The target is flagellar protein FlbD from an Armatimonadota bacterium: MIKLTLFNDADVIVNADLIEFVERTPDTLVSLTTGKKVMVKESVEDVINKVISYRRLVAKNHRLFGPRGKNYSKTSVRGFGTWT

The starting antibody Fv, with heavy (HC) and light (LC) chains each numbered sequentially: VH: QVQLVQSGAEVKKPGASVKVSCKASGYTFTDSSIHWVRQAPGQGLEWMGYILPEFGYKNYHQNFKDRVTMTRDTSISTAYMELSRLRSDDTAVYYCARTPPGPKNSGQLIPWGQGTTVTVSS VL: DIVMSQSPSSLSASVGDRVTITCKSSQSIYGSFEKVDVLAWYQQKPGKSPKLLIYWASTLESGVPDRFSGSGSGTDFTLTISSLQPEDFATYYCQQYHSRYTFGQGTKLEIK

Predicted complex (target, then binder):
């Protein structure tokens, strides 16, 4: 649920809940729990801020759907798959 | 022990290319980035770029972008730096260096290879 | 690129002296995720490759004598040698790794 920019300037939508590591290489490497790794133009700080902003949005929408959490994750249309 | 061992000294003519090797041992080669730094005689350190050996991602300093190629062969734990269209001011010692893997990876360079002297003269 | 400016370019000192070398960055090199300034100090002796002394501005690398210390924050950093030894004759470089890598121009330390 966050938009990141690849070094070819293509956008990618990443499920923030699958991010395992964010590293400074000095470029930014995002590692997913699935084993997929992507290099992005955003700084480590930018990625972290986007994850924080996503989590704040999810917390706000939780009030709309109630504590039972029928909406466990917001999924990307773009090839990362969906969770239920 | 972690080591980076570089190929031997090279003497080249202007317009030629040079390819320096950097063989890693004592750690998992794909867990760390390899950086290339050169030092002209009597001068300071100049960062050239780096490679991530796991998938071959590389990023070059703008000053070298059109002339440098960084590659690796993970089967022999070896990184390579090739500099083309050599000029006399490319005469320098060329170092490879590693960032440490894991939670201490903060971008500092340890260890360094022993250096490879490249002399460009007509 | 973040420019790293070292001062002085060279100095001479006697064994036992306290020596300070400064390094200034053209912009902040504080890593807000790492919660440290991403700065390293290296020692290079003639004919040798550089040796890491300090990373994260103030963390001493394993095996480095404790007479070496680093301090500073934001854009202003200092390497200190508390009691200079004969083996400390070398050139010293600071390096930022917040954005790409850049080195200071070096400080040559000569021991009388």
């Amino acid at each position: 649920m966050i938009k990141l920019t690849l070094f070819n300037d293509a956008d990618v939508i990443v499920n923030a809940d699958l991010i395992e590591f964010v590293e400074r290489t000095p470029d930014t490497l995002v590692s997913l729990t699935t084993g997929k790794k992507v290099m992005v133009k955003e700084s480590v700080e930018d990625v972290i801020n986007k994850v924080i902003s996503y989590r704040r949005l999810v917390a706000k929408n939780h009030r709309l759907f109630g504590p039972r959490g029928k909406n466990y994750s917001k999924t990307s249309v773009r090839g990362f798959g969906t969770w239920t | 022990q972690v080591q980076l061992v570089q190929s031997g000294a090279e003497v080249k003519k202007p317009g030629a290319s040079v390819k320096v090797s950097c063989k890693a041992s004592g750690y998992t080669f794909t867990d760390s980035s390899i950086h290339w730094v050169r030092q002209a005689p009597g001068q300071g350190l100049e960062w050239m770029g780096y490679i991530l050996p796991e998938f071959g991602y590389k990023n070059y300093h703008q000053n070298f972008k059109d002339r440098v190629t960084m590659t690796r062969d993970t089967s022999i734990s070896t990184a390579y730096m090739e500099l083309s269209r050599l000029r006399s001011d490319d005469t320098a010692v060329y170092y490879c260096a590693r960032t440490p893997p894991g939670p201490k990876n903060s971008g500092q360079l340890i260890p360094w290879g022993q250096g490879t002297t490249v002399t460009v003269s007509s | 690129d973040i420019v790293m400016s070292q001062s002085p370019s060279s100095l001479s000192a006697s064994v036992g002296d306290r020596v300070t070398i400064t390094c200034k960055s053209s912009q902040s090199i504080y890593g807000s995720f790492e919660k440290v300034d991403v700065l390293a100090w290296y020692q290079q002796k003639p004919g040798k490759s550089p040796k890491l002394l300090i990373y994260w501005a103030s963390t001493l690398e394993s095996g480095v004598p404790d007479r070496f210390s680093g301090s500073g924050s934001g854009t202003d950093f200092t390497l200190t040698i508390s009691s200079l030894q004969p083996e400390d004759f070398a050139t010293y470089y600071c390096q930022q790794y917040h954005s790409r890598y850049t080195f200071g121009q070096g400080t040559k330390l000569e021991i009388k």

All structures and binding changes here are computed predictions, not measurements.

## Round 1

Changing HC Tyr50 to Phe, HC Tyr57 to Phe and LC Tyr101 to Glu is a predicted loss for binding. The starting design remains the template, the best design so far.

Both HC tyrosines hydrogen-bond to target Asp27, and HC Tyr50 also to target Thr25, using hydroxyls that Phe lacks. Glu puts a charge where LC Tyr101 meets target Pro26. Any of these could matter, but the variant cannot be placed reliably.

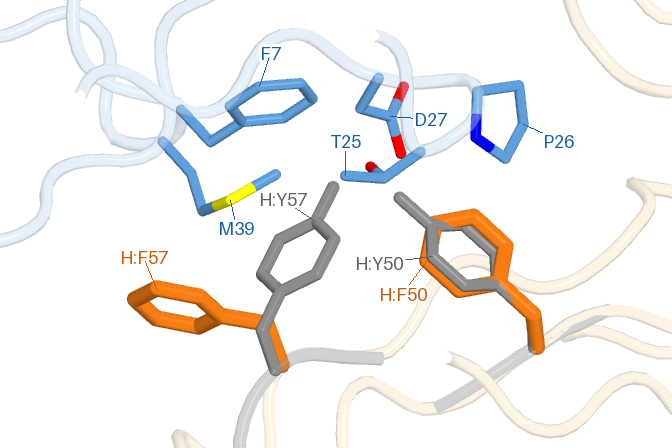
HC Tyr50 to Phe and HC Tyr57 to Phe, overlaid on the template's pose near target Thr25 and Asp27, with old side chains gray, new ones orange and target residues blue. The close-ups each come from a single predicted structure, whose polar contacts are dashed; the text counts only contacts that most of the models share.

## Round 2

With HC Tyr50 to Met and LC Ser32 to Thr, binding is expected to decrease relative to the template.

Met lacks the ring and hydroxyl that engage the target's Thr25–Asp27 loop. LC Ser32 bonds to target Glu45 through its backbone, which Thr shares, so Met is the likelier cause, though the variant's binding mode is uncertain.

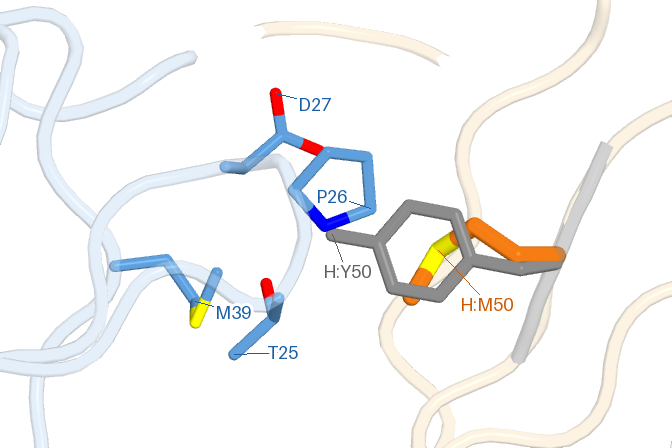
HC Tyr50 to Met, overlaid on the template's pose near target Thr25, Pro26 and Asp27.

## Round 3

Relative to the template, HC Leu52 to Phe with LC Phe33 to Glu weakens the predicted association.

HC Leu52 rests against target Thr25 and Met39, and LC Phe33 against target Val44 and Ile48. Phe may crowd the first site and a carboxylate may suit the second, nonpolar site poorly, but no dependable pose confirms this.

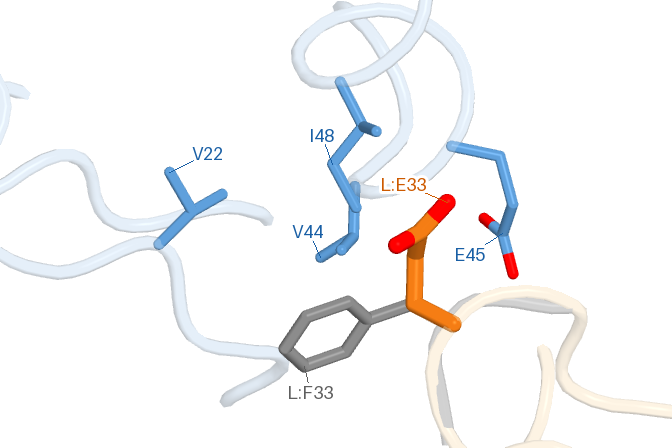
LC Phe33 to Glu, overlaid on the template's pose near target Val44, Glu45 and Ile48.

## Round 4

The variant with HC Tyr57 to Phe and LC Tyr97 to Met is predicted to bind more strongly, and becomes the template.

HC Phe57 gives up the hydrogen bond to target Asp27 but still packs against it and Met39, and now reaches target Phe7. This largely nonpolar patch may prefer a plain ring. LC Met97 only grazes target Arg24 and Pro26, where Tyr grazed Arg24. Either change may contribute.

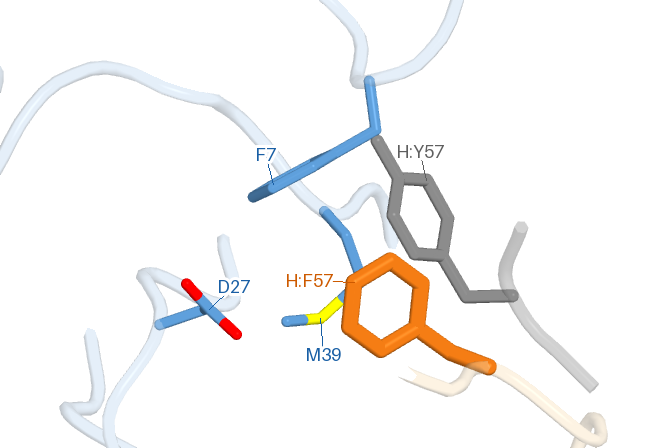
HC Tyr57 to Phe beside target Phe7, Asp27 and Met39.

## Round 5

Incorporating HC Glu54 to Asp and LC Tyr101 to Phe is expected to boost affinity, and both carry forward.

The shorter Asp keeps the salt bridge to target Lys37, while LC 101 loses steady contact with target Pro26. The benefit may be indirect: HC Tyr50 gains a bond to the backbone of target Asp27, HC Phe55 meets target Lys37, and LC Met97 meets target Thr25.

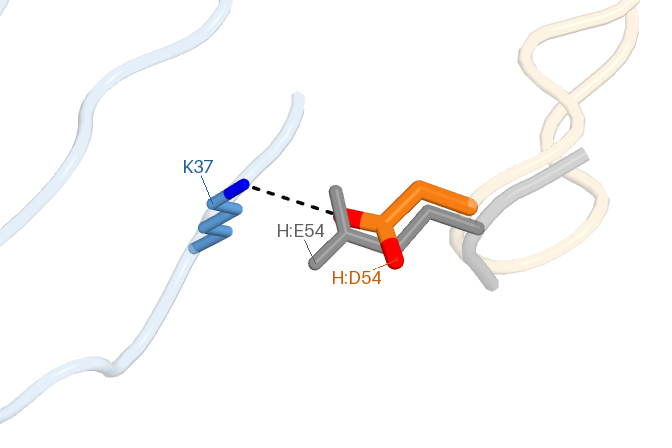
HC Glu54 to Asp beside target Lys37.

## Round 6

Changing HC Thr99 to Ile, LC Gly31 to Leu and LC Arg100 to Lys is a large predicted loss for binding.

LC Leu31 lies against target Arg24, which Gly only brushed, and the other two positions make little contact before or after. However, HC Tyr50 loses its bonds to target Thr25 and the Asp27 backbone, and HC Phe57 leaves target Asp27. The changes may shift how this target loop is seated.

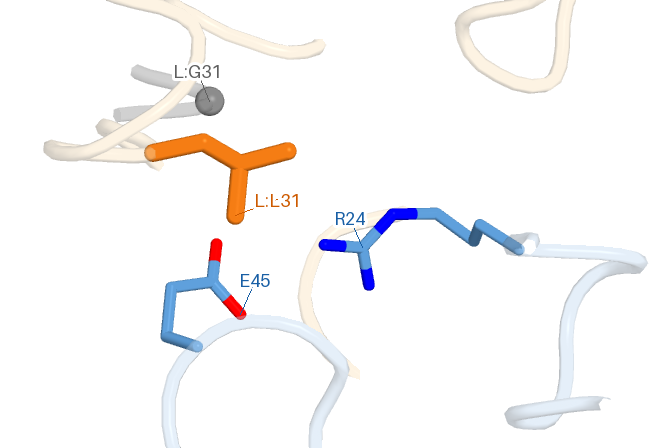
LC Gly31 to Leu beside target Arg24 and Glu45.

## Round 7

With HC Asn105 to Ala, LC Glu34 to Asp and LC Met97 to Tyr, binding is expected to fall below the template's.

LC Asp34 keeps the salt bridge to target Arg24, and HC 105 stays marginal. LC Met97 packs along target Arg24, Thr25 and Pro26, whereas Tyr only skims Arg24, so the flexible side chain may fit better.

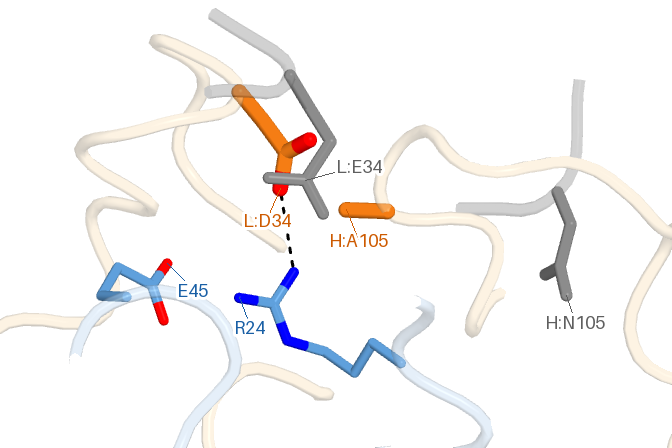
LC Glu34 to Asp and HC Asn105 to Ala, with target Arg24 and Glu45.

## Round 8

Relative to the template, HC Phe57 to Tyr, LC Met97 to Ser and LC His98 to Lys weaken the modelled association.

HC Tyr57 regains its bond to target Asp27 but loses target Phe7. LC Ser97 hardly reaches the target, and LC Lys98 keeps the backbone bond to target Arg24 without histidine's packing. Lost packing plausibly outweighs the added bond.

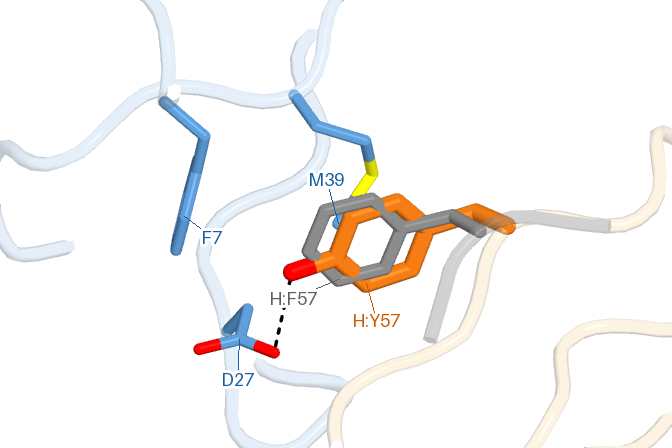
HC Phe57 to Tyr beside target Phe7, Asp27 and Met39.

## Round 9

The variant with HC Phe55 to Ile, HC Pro101 to Val and LC Gly31 to Leu is predicted to bind more strongly, and becomes the template.

HC Ile55 keeps target Lys37 and Met39, while HC Leu52 takes over target Leu29. HC Val101 packs against target Glu23 and Thr25, where Pro had no steady contact, and LC Leu31 covers target Arg24. The added packing probably helps. Leu31 also appears in round 6, so it does not decide the outcome alone.

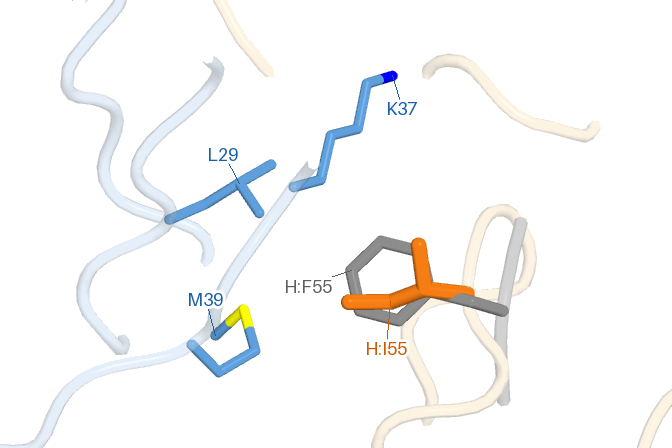
HC Phe55 to Ile beside target Leu29, Lys37 and Met39.

## Round 10

Incorporating HC Ile55 to Glu and HC Asn59 to His is expected to reduce affinity sharply.

HC Glu55 trades packing on target Lys37 and Met39 for a salt bridge to that lysine, which HC Asp54 already engages. HC His59 preserves the bond to target Asp27, but HC Val101 loses its packing. Another acid seems a poor substitute for nonpolar contact.

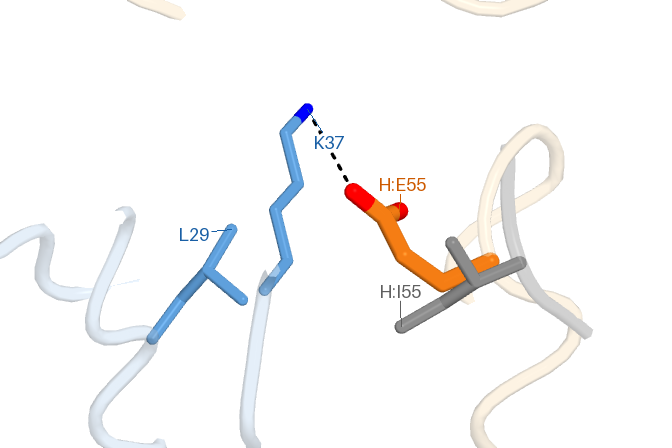
HC Ile55 to Glu near target Leu29 and Lys37, with the template overlaid on the variant's pose.

## Round 11

Changing HC Phe57 to Tyr and LC Met97 to Tyr is a predicted loss for binding.

This reverses round 4 and agrees with it. HC Tyr57 keeps the ring's packing and adds a bond to target Asp27, so its contacts do not explain the drop. LC Tyr97 loosens on target Pro26 and HC Leu52 leaves target Leu29, which may.

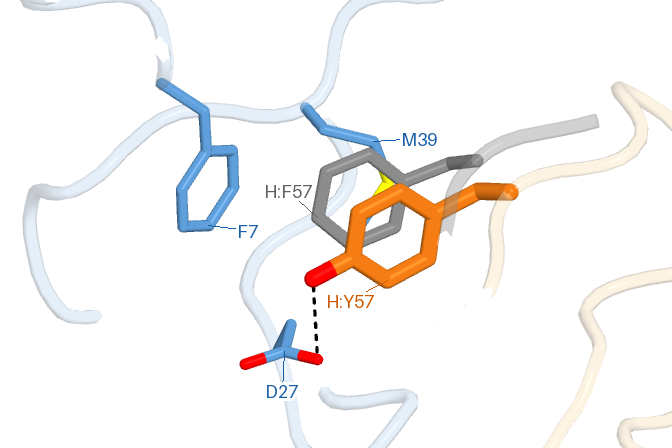
HC Phe57 to Tyr among target Phe7, Asp27 and Met39.

## Round 12

With HC Phe57 to Tyr and LC Val38 to Ala, binding is expected to decrease relative to the template.

Tyr again keeps its packing and bonds to target Asp27, while LC 38 has no steady target contact either way. HC Val101 and LC Met97 both lose packing, suggesting an indirect effect of one or both changes.

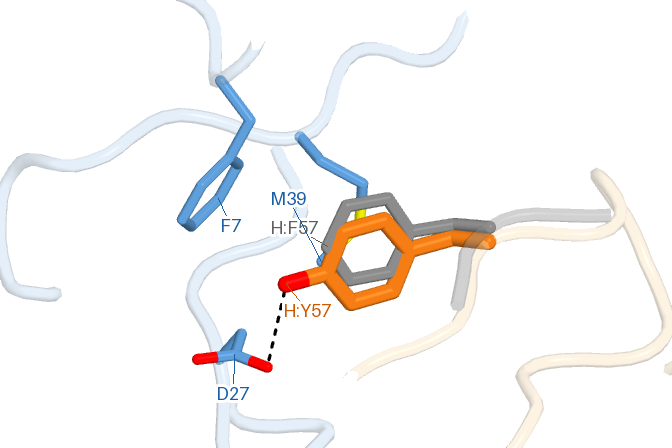
HC Phe57 to Tyr, with target Phe7, Asp27 and Met39.

## Round 13

Relative to the template, LC Leu31 to Ile with LC Phe101 to Tyr leaves the predicted association about the same. Neither is kept.

Ile still meets target Arg24 and Tyr still meets target Pro26. New backbone bonds from LC Met97 and His98 to target Arg24 may offset packing lost at HC Leu52 and Val101.

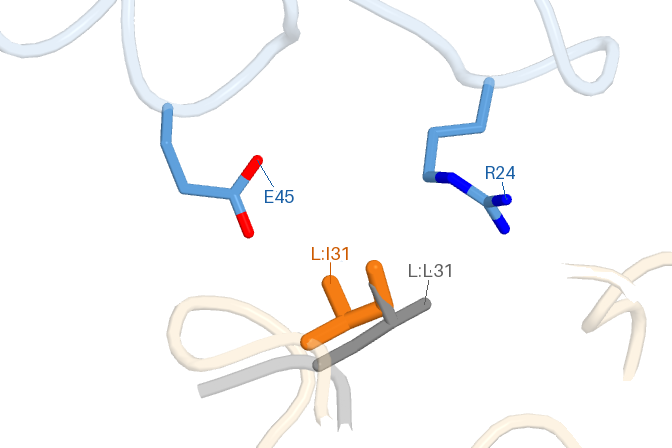
LC Leu31 to Ile beside target Arg24 and Glu45.

## Round 14

The variant with HC Phe57 to Arg and LC Leu31 to Ile is predicted to bind far less strongly than the template.

LC Ile31 stays on target Arg24 and is tolerated in round 13, which points to HC Arg57. It retains target Met39 but loses Phe7 and Asp27, forming no salt bridge with that acid. A flexible, charged chain apparently cannot replace the ring.

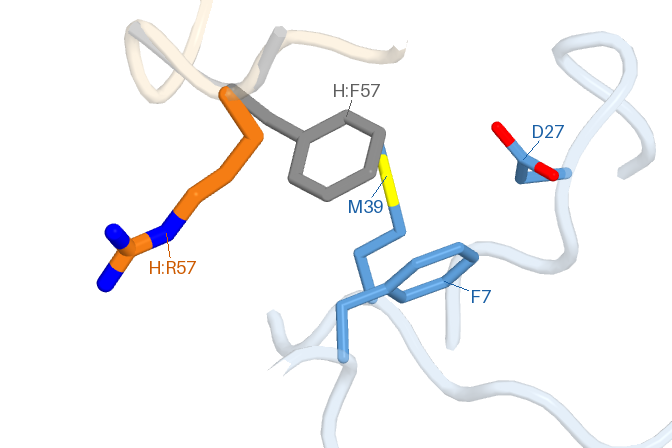
HC Phe57 to Arg beside target Phe7, Asp27 and Met39.

## Round 15

Incorporating HC Tyr50 to Phe and HC Asn105 to Trp is expected to reduce affinity.

HC Phe50 keeps its packing but cannot hydrogen-bond to target Thr25 and Asp27. HC Trp105 swaps a bond to the backbone of target Arg24 for packing along Arg24 to Pro26. The extra bulk seemingly does not repay the lost bonds.

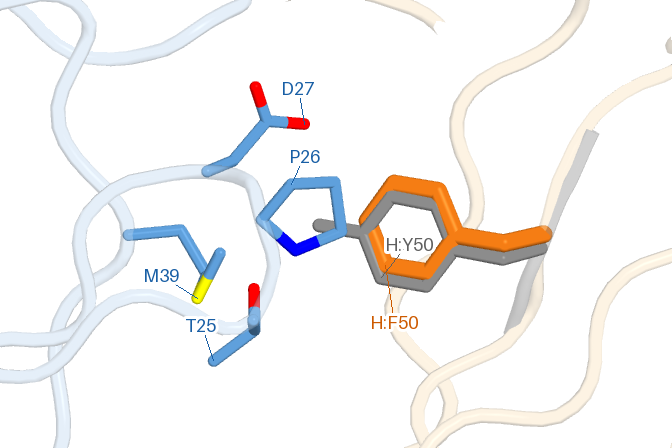
HC Tyr50 to Phe beside target Thr25, Pro26 and Asp27.

## Round 16

Changing HC Phe57 to Ile and LC Glu34 to Trp is a large predicted loss for binding.

HC Ile57 keeps target Met39 but misses Phe7 and Asp27. LC Trp34 reaches target Val44 and removes a like charge near target Glu45, but forfeits the salt bridge to target Arg24. Both losses plausibly contribute.

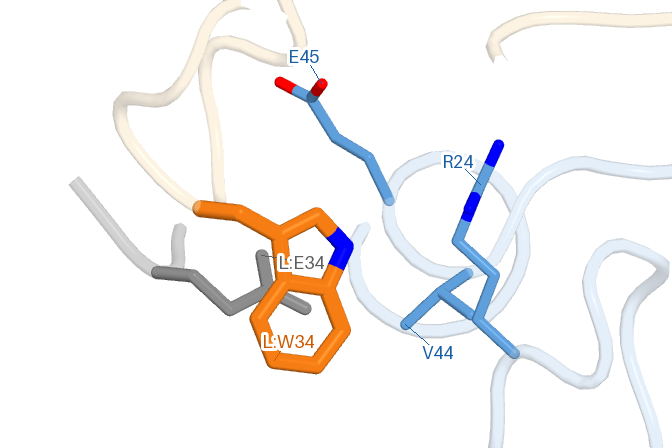
LC Glu34 to Trp beside target Arg24, Val44 and Glu45.

## The resulting design

The round 9 template, carrying the changes of rounds 4, 5 and 9, is the overall best and is predicted to bind far better than the start: VH: QVQLVQSGAEVKKPGASVKVSCKASGYTFTDSSIHWVRQAPGQGLEWMGYILPDIGFKNYHQNFKDRVTMTRDTSISTAYMELSRLRSDDTAVYYCARTPVGPKNSGQLIPWGQGTTVTVSS VL: DIVMSQSPSSLSASVGDRVTITCKSSQSIYLSFEKVDVLAWYQQKPGKSPKLLIYWASTLESGVPDRFSGSGSGTDFTLTISSLQPEDFATYYCQQMHSRFTFGQGTKLEIK

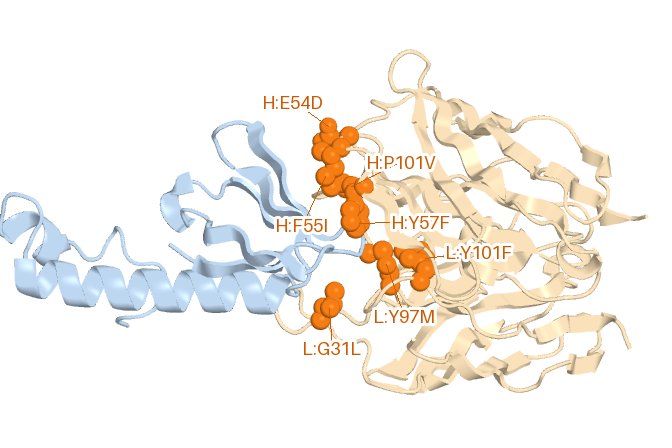
The final complex, with the target pale blue, the binder pale orange and side chains that differ from the start as orange spheres.

## What FlbD wants from a binder

Every round combines changes, so preferences at single positions are inferences. At the target's Thr25–Asp27 loop, the predictions favor both ring and hydroxyl at HC Tyr50, with supporting hydrogen bonds from HC Ser33 and Asn59. HC 57 does best as Phe, spanning target Phe7, Asp27 and Met39.

Around this core, they favor medium-sized nonpolar side chains at HC Leu52, Ile55 and Val101 and at LC Met97, with Leu or Ile at LC 31 and Phe at LC 33 against target Ile48. Acids at HC 54 and LC 34 pair with target Lys37 and Arg24, respectively.

The predictions disfavor losing the ring at HC 57 or the hydroxyl at HC 50, putting acids at HC 55 or LC 33, and trading the polar contacts of HC 105 or LC 34 for bulk.